# Side-chain swaps in an antibody against an anti-sigma factor antagonist

The target, an anti-sigma factor antagonist from Fictibacillus: MNLQINHHTIEQTHSLKLAGEVDAYTAPKLKEVLVPLTEKEGQEIIIDLSGIEYMDSTGLGIFVGALKSTKANNSSMKLRGMTERVRRIFEITGLTEVMDIENEVKGEAK

The starting antibody Fv: VH: QVQLVQSGAEVKKPGASVKVSCKASGYTFTILLINWVRQAPGQGLEWMGYIILHSGLTYYDEKFQGRVTMTRDTSISTAYMELSRLRSDDTAVYYCARSTLEDFDSMDYWGQGTTVTVSS VL: DIQMTQSPSFLSASVGDRVTITCRASQSIGYTLAWYQQKPEKAPKRLIYKASTLASGVPSRFSGSGSGTEFTLTISSLQPEDFATYYCQQNYFNPATFGQGTKLEIK

Predicted starting complex, target first:
């Protein structure tokens, strides 16, 4: 169970590139980086998921909480680069309908 | 508590179609996926695909693509699997099985099974 | 597709024995592995999911372990009601696939 997070900030835009797995074991690491950014006002957060090969319900909870926080703080969050497996999980839970997802295709992602 | 109740046994001739129903009971429809799995006599389990209940989106195993249709009617908490152009090797017990938020990749409750016999 | 291979295919043991069944995936599936018990003429019942998480209502004598490509199901003290066929299953990648099954008979 590994998660790598590359965080880069230019002005009010935060880019997070994730690689590995987001599950109960790694979710605390993601939460520590992502949640503080969502609590700032007027931020744009861009999350590249192209390196994520696995995600479970605990990982999804981090993204739901982050979305709610961005809305509360007049910030925004955009997801891109979902693998087929990650997109499937977002589709199963209905999150593809509420998340701001870039239409860029990665591999066999819809 | 959740129960999945399937329609009764079917006997079909080759070339016909069969439609199996799977009704969820238990007062809250919290099921995310209904999977369909079949088991030929004396054989192991064979996954056929699933339907995402809130959207109606489906994924079918390639070997059934073009012959299987999975649907649902959320107003009566029922999922359906229809298999067309039946062959004798489609003789099996057909199960519906749910997946929930707890684990998308496994099936925690299964229906009782529906025996479909295709006799030449 | 990911092939799941169980061993042994057939196992005979006595009440009280410790029983271990192994499942091997043809490629890594992380921890995304479930175990099912199926009694004759009954639907399968989930025992373990996420490799080691015991499903609700399943006796604690059942346990699972492993990750990647090698997984085990252990019954620490076999009971008369445990004779059944056991299947492992993955859906890390579609299509979901099952092992061929392990038939456990009690002497």
């Amino acid at each position: 169970m590994n998660l790598q997070i590359n965080h880069h900030t230019i002005e009010q835009t935060h880019s997070l590139k994730l690689a590995g797995e987001v599950d109960a074991y790694t979710a605390p690491k993601l939460k520590e980086v992502l949640v503080p950014l969502t609590e700032k006002e007027g931020q744009e957060i861009i999350i590249d998921l192209s390196g994520i090969e696995y995600m479970d319900s605990t990982g999804l909870g981090i993204f739901v909480g982050a979305l709610k926080s961005t809305k509360a703080n007049n910030s925004s969050m955009k997801l891109r680069g979902m693998t087929e497996r990650v997109r499937r999980i977002f589709e199963i839970t209905g999150l593809t309908e509420v998340m701001d997802i870039e239409n860029e295709v990665k591999g066999e992602a819809k | 508590q959740v129960q999945l109740v399937q329609s009764g046994a079917e006997v079909k001739k080759p070339g016909a179609s069969v439609k199996v129903s799977c009704k969820a009971s238990g007062y809250t429809f919290t099921i995310l996926l209904i999977n369909w799995v079949r088991q030929a006599p004396g054989q192991g389990l064979e996954w056929m695909g699933y339907i995402i209940l809130h959207s109606g989106l489906t994924y079918y195993d390639e070997k059934f693509q073009g012959r299987v249709t999975m649907t649902r009617d959320t107003s009566i908490s029922t999922a359906y699997m229809e298999l067309s152009r039946l062959r004798s090797d489609d003789t099996a017990v057909y199960y519906c099985a749910r997946s929930t938020l707890e684990d998308f990749d496994s099936m925690d409750y299964w229906g009782q099974g529906t025996t479909v016999t295709v006799s030449s | 597709d990911i092939q799941m291979t169980q061993s042994p295919s057939f196992l005979s043991a006595s009440v009280g024995d410790r029983v271990t069944i192994t499942c091997r995936a043809s490629q890594s599936i992380g921890y995304t592995l479930a175990w099912y018990q199926q009694k004759p003429e009954k639907a399968p019942k989930r025992l373990i999911y996420k490799a080691s998480t015991l499903a609700s209502g399943v006796p604690s004598r059942f346990s699972g372990s492993g990750s990647g490509t090698e997984f085990t199901l252990t019954i620490s003290s076999l009971q008369p009601e445990d004779f059944a066929t056991y299947y492992c299953q993955q859906n890390y990648f579609n299509p979901a696939t099952f092992g061929q099954g392990t038939k456990l008979e009690i002497k």

The site on the target combines helix residues (Ser57, Thr58 and much of the stretch from Glu84 to Thr93) with loop residues (Met1, Glu21, Asp23, Glu53, Tyr54, Asp56 and Gly94). Antibody residues are marked heavy or light, and numbering runs sequentially along each chain.

Every structure and binding effect here is computed, not measured. Each mutant is made from the best design so far and compared with it.

## 1. Light Y92D

Light Tyr92, in CDR-L3, rests against target Arg85 and hydrogen-bonds to it through the backbone. What affinity change is expected from Y92D?

A decrease. The mutant cannot be placed reliably on the target. Aspartate might seem a natural partner for arginine, but the ring's broad surface probably matters more here than charge.

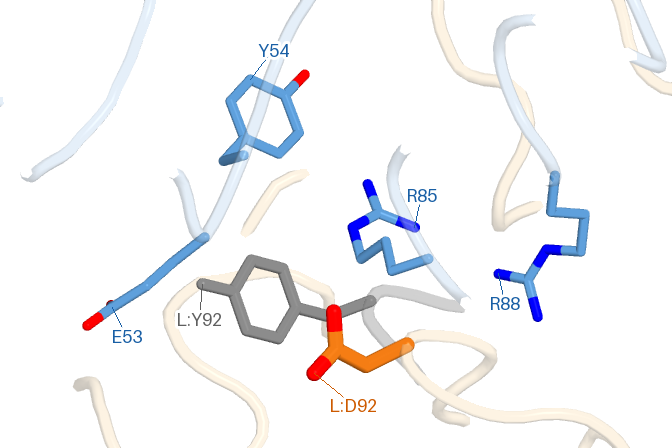
Light Y92D near target Glu53, Tyr54, Arg85 and Arg88, with the old side chain gray, the new one orange and the target blue. Throughout, dashed lines are the polar contacts of just the one model drawn; some don't hold up in repeat predictions, and the text doesn't count them.

## 2. Heavy D105L

Heavy Asp105, in CDR-H3, forms salt bridges with target Arg85 and Arg88. Is D105L predicted to be better, worse or a tie?

Worse. No dependable binding arrangement emerges. Leucine is similar in size but nonpolar, so it presumably leaves the arginines without their countercharge.

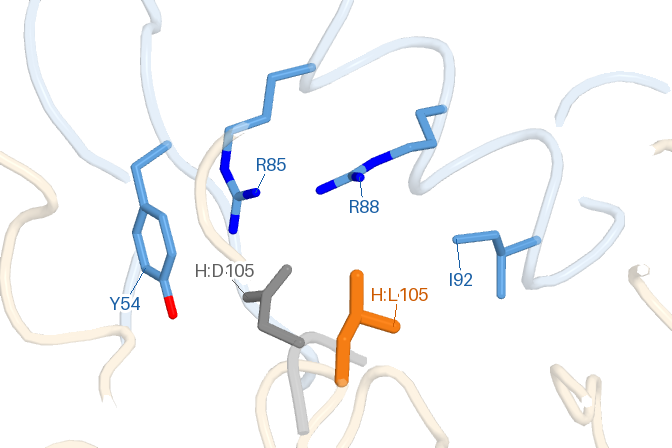
Heavy D105L laid onto the earlier design's pose, beside target Arg85 and Arg88.

## 3. Light G30S

Light Gly30, in CDR-L1, has no consistent contact with the target. Does G30S look harmful or helpful?

Neither, by the prediction, so glycine stays. Serine gains a hydrogen bond to target Glu21, which may do little more than replace bonds to water.

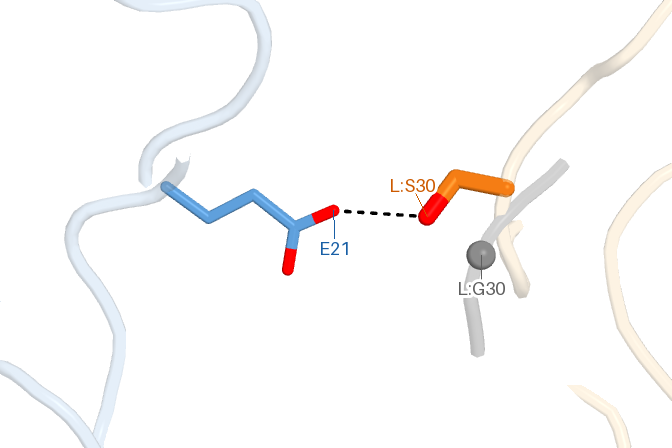
Light G30S beside target Glu21.

## 4. Heavy F104N

Heavy Phe104, in CDR-H3, nestles among target Asp56, Ser57, Leu60, Ile89 and Thr93. How is affinity expected to change with F104N?

It falls, and the modelled complex becomes uncertain. A small polar amide probably cannot fill this partly hydrophobic hollow as the ring does.

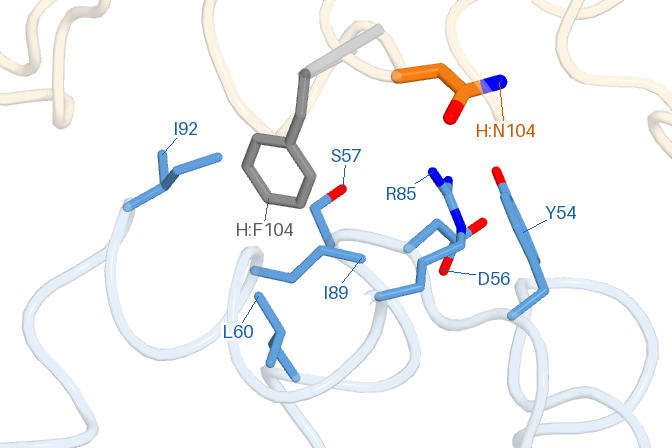
Heavy F104N laid onto the earlier design's pose, among target Asp56, Ser57, Leu60 and Ile89.

## 5. Light F93L

Light Phe93, in CDR-L3, makes no lasting contact with the target. Does F93L come out better, worse or level in the prediction?

Better, and the swap is carried forward. Leucine lies against target Glu84 and Arg85, although light Asn94 loses its packing against target Arg88. Shedding a rigid ring with no partner may matter as much as the new contacts.

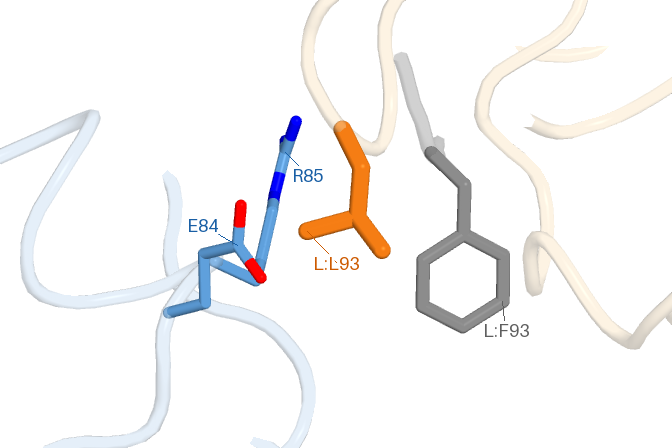
Light F93L beside target Glu84 and Arg85.

## 6. Light L93R

Light Leu93 now touches target Glu84 and Arg85. Is L93R predicted to harm or help?

Neither, apparently, and leucine stays. Arginine only grazes target Arg88, while the backbone of light Tyr92 gains a hydrogen bond to that residue. The tie suggests that leucine's particular contacts are replaceable.

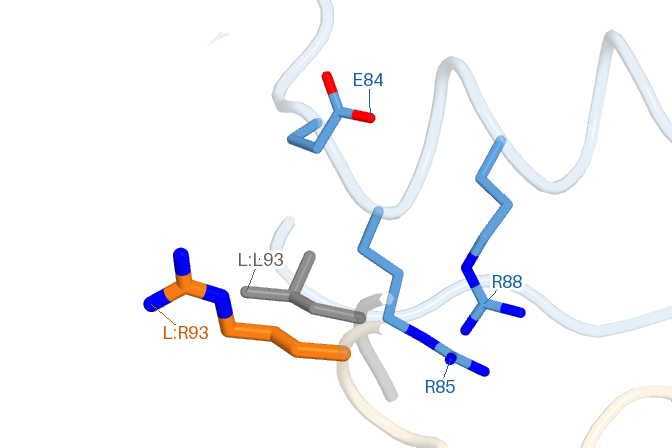
Light L93R near target Glu84, Arg85 and Arg88.

## 7. Heavy Y50E

In the best design so far, heavy Tyr50 of CDR-H2 hydrogen-bonds to target Arg88. What is the expected effect of Y50E on affinity?

A decrease. Glutamate forms a salt bridge with target Arg88, but light Asn91 loses its backbone hydrogen bond to the same arginine. Another acid may disturb a network in which heavy Asp105 already supplies the charge.

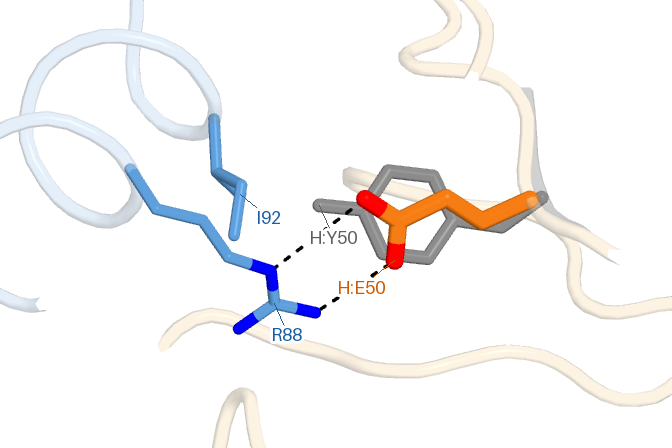
Heavy Y50E with target Arg88 and Ile92.

## 8. Heavy H54N

Heavy His54, in CDR-H2, hydrogen-bonds to the target backbone at Ile92 and Gly94. Would you call H54N better, worse or a tie?

A predicted tie, so histidine remains. Asparagine keeps no regular contact with the target, which suggests that those bonds contribute little overall.

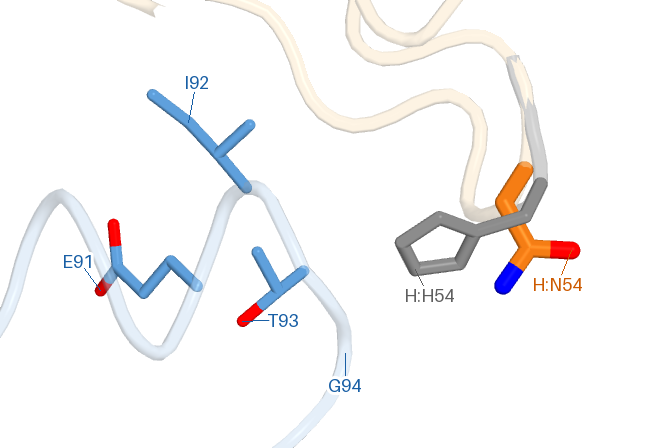
Heavy H54N near target Glu91, Ile92, Thr93 and Gly94.

## 9. Heavy D105L

Heavy Asp105 still pairs with target Arg85 and Arg88. With light Leu93 now in place, is D105L harmful or helpful?

Very harmful, according to the prediction. The antibody again finds no convincing position on the target. The improved light chain apparently cannot make up for the missing salt bridges.

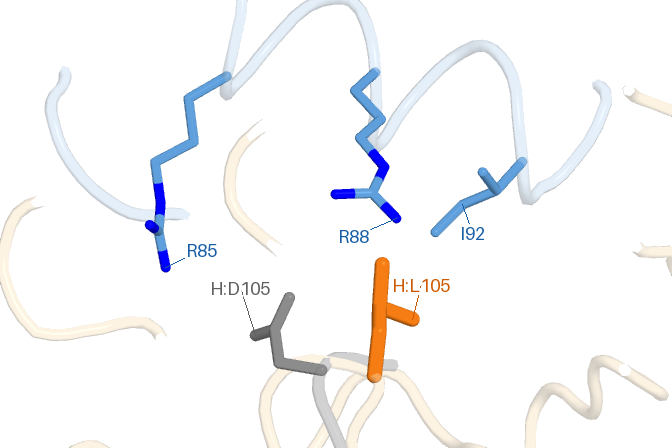
Heavy D105L with target Arg85, Arg88 and Ile92.

## 10. Heavy D105W

This swap puts a large aromatic ring where heavy Asp105 meets target Arg85 and Arg88. What affinity change is expected from D105W?

A large decrease, with no trustworthy model of the complex. Tryptophan can stack against arginine, but here it removes the negative charge and may also crowd the site.

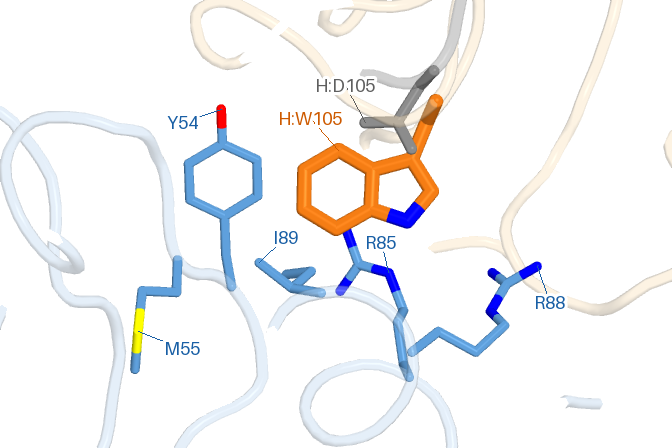
Heavy D105W among target Tyr54, Met55, Arg85, Arg88 and Ile89.

## 11. Heavy D105Q

Here a neutral amide replaces the heavy Asp105 carboxylate that bridges target Arg85 and Arg88. Is D105Q computed to be better, worse or even?

Far worse. The mutant's placement is unresolved. Glutamine can form hydrogen bonds, but polarity alone seems a poor substitute for charge.

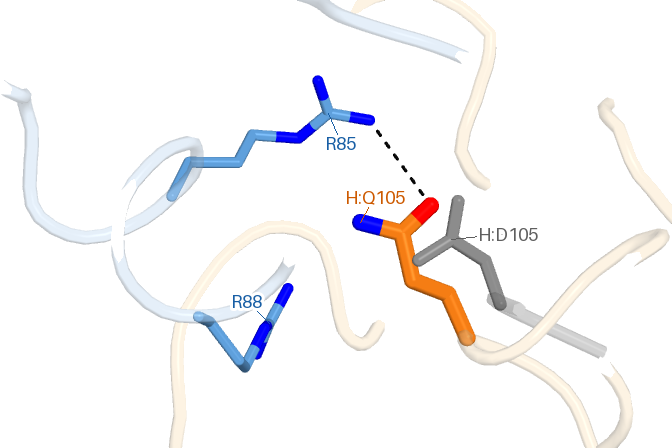
Heavy D105Q beside target Arg85 and Arg88.

## 12. Light Y31R

Light Tyr31, in CDR-L1, leans on target Met1. Does Y31R harm or help predicted binding?

It helps, apparently, and joins light F93L in the best design so far. Arginine has no stable target partner in this mutant, and light Thr32 loses its contact with target Tyr54. The contacts do not explain the gain.

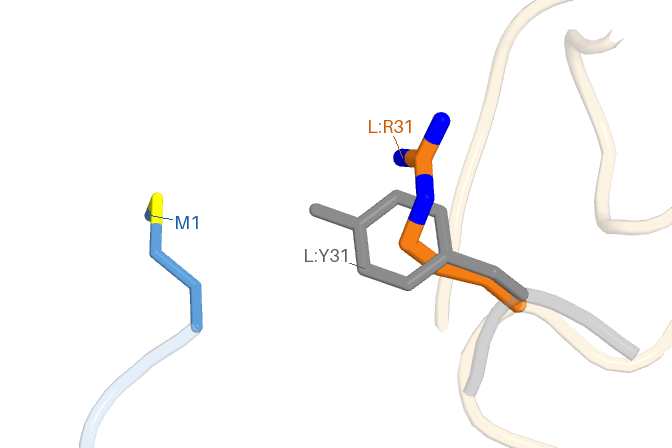
Light Y31R near target Met1.

## 13. Heavy L32W

Heavy Leu32, in CDR-H1, sits against target Ile92. Which way is affinity expected to move with L32W?

Down. Tryptophan meets target Thr93 instead of Ile92. The bulky ring probably fits this surface less well than a compact aliphatic side chain.

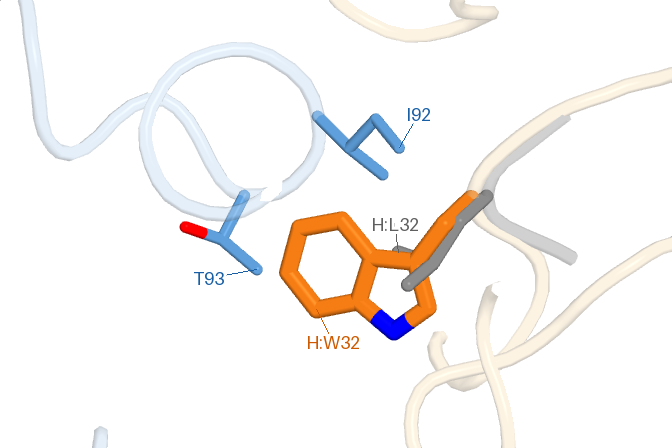
Heavy L32W beside target Ile92 and Thr93.

## 14. Heavy D105S

Heavy Asp105, salt-bridged to target Arg85 and Arg88, gives way to a small hydroxyl side chain. Is D105S better, worse or a tie?

Worse, in the prediction. Serine hydrogen-bonds to target Arg85, but the salt bridges are gone. Around target Arg88, the bond from heavy Tyr50 and packing by light Asn91 give way to a backbone bond from light Tyr92 and packing by light Asn94. Light Tyr92 also loses its bond to the backbone of target Glu53. Aspartate's charge seems to help organize the surrounding contacts.

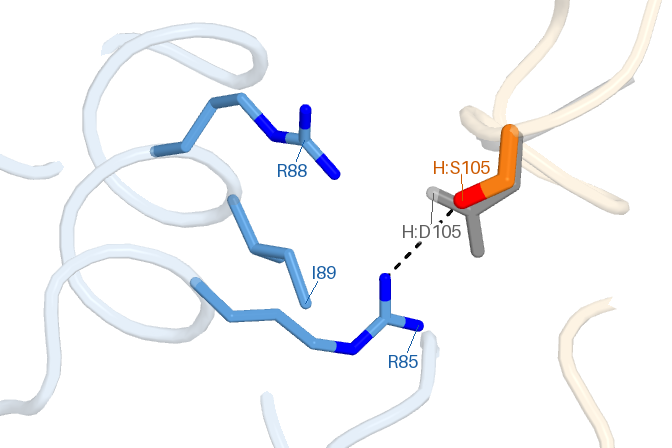
Heavy D105S with target Arg85, Arg88 and Ile89.

## 15. Heavy L32Y

Heavy Leu32 remains in contact with target Ile92. Is L32Y expected to be harmful or helpful?

Harmful, apparently. Tyrosine reaches both target Ile92 and Thr93, while heavy Phe104 loses touch with target Leu60. Since tyrosine keeps the Ile92 contact and still fares worse, bulk is a plausible problem shared with tryptophan.

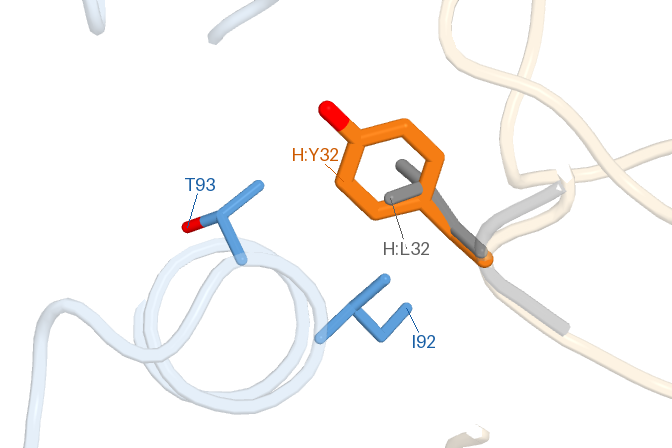
Heavy L32Y beside target Ile92 and Thr93.

## 16. Light G30Y

Light Gly30, now next to light Arg31, still lacks a steady partner on the target. What is the expected affinity change for G30Y?

A large increase, and the swap is kept. Tyrosine spreads across target Glu21, Glu53 and Tyr54, and light Arg31 now touches Tyr54 too. Heavy His54 gains a hydrogen bond to the backbone of target Glu91, and the backbone of heavy Leu101 gains one to target Ser57, though heavy Phe104 loses contact with target Leu60. The ring probably covers surface that glycine and serine cannot, and may steady the wider interface.

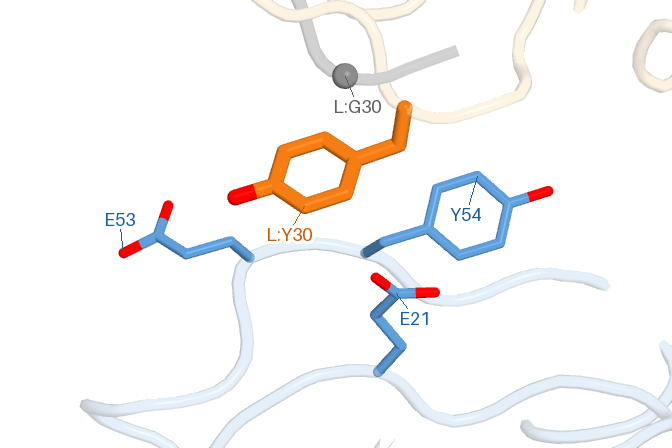
Light G30Y with target Glu21, Glu53 and Tyr54.

## What this target wants from a binder

The best design overall carries light G30Y/Y31R/F93L: VH: QVQLVQSGAEVKKPGASVKVSCKASGYTFTILLINWVRQAPGQGLEWMGYIILHSGLTYYDEKFQGRVTMTRDTSISTAYMELSRLRSDDTAVYYCARSTLEDFDSMDYWGQGTTVTVSS VL: DIQMTQSPSFLSASVGDRVTITCRASQSIYRTLAWYQQKPEKAPKRLIYKASTLASGVPSRFSGSGSGTEFTLTISSLQPEDFATYYCQQNYLNPATFGQGTKLEIK

Its predicted binding is far better than the starting design's, and its interface is modelled with confidence. In this complex, light Arg31 touches target Met1 and Tyr54 and forms salt bridges with target Glu21 and Asp23.

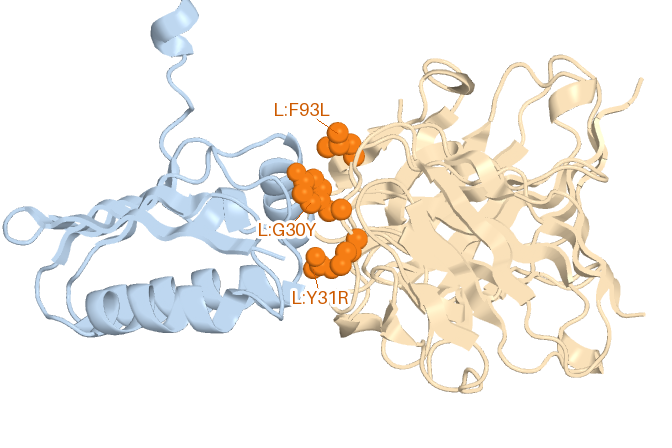
The final complex, with the target pale blue, the antibody pale orange and the side chains that differ from the start as orange spheres.

The predictions favor a core built on CDR-H3: aspartate at heavy 105 to pair with target Arg85 and Arg88, and a hydrophobic ring at heavy 104 beside target Ile89. Around the arginines, they prefer tyrosine to the acids tried at heavy 50 and light 92. Against target Ile92, they favor a compact leucine at heavy 32.

On the light chain, they reward tyrosine at 30 to cover the target's loops, arginine at 31 near the acidic Glu21 and Asp23, and leucine over phenylalanine at 93, where arginine does about as well as leucine. Heavy 54 tolerates asparagine.

The swaps to avoid, by these predictions, are neutral residues at heavy 105, a small polar residue at heavy 104 and large aromatics at heavy 32. A new hydrogen bond or salt bridge is not enough by itself, and should be weighed against the contacts it displaces.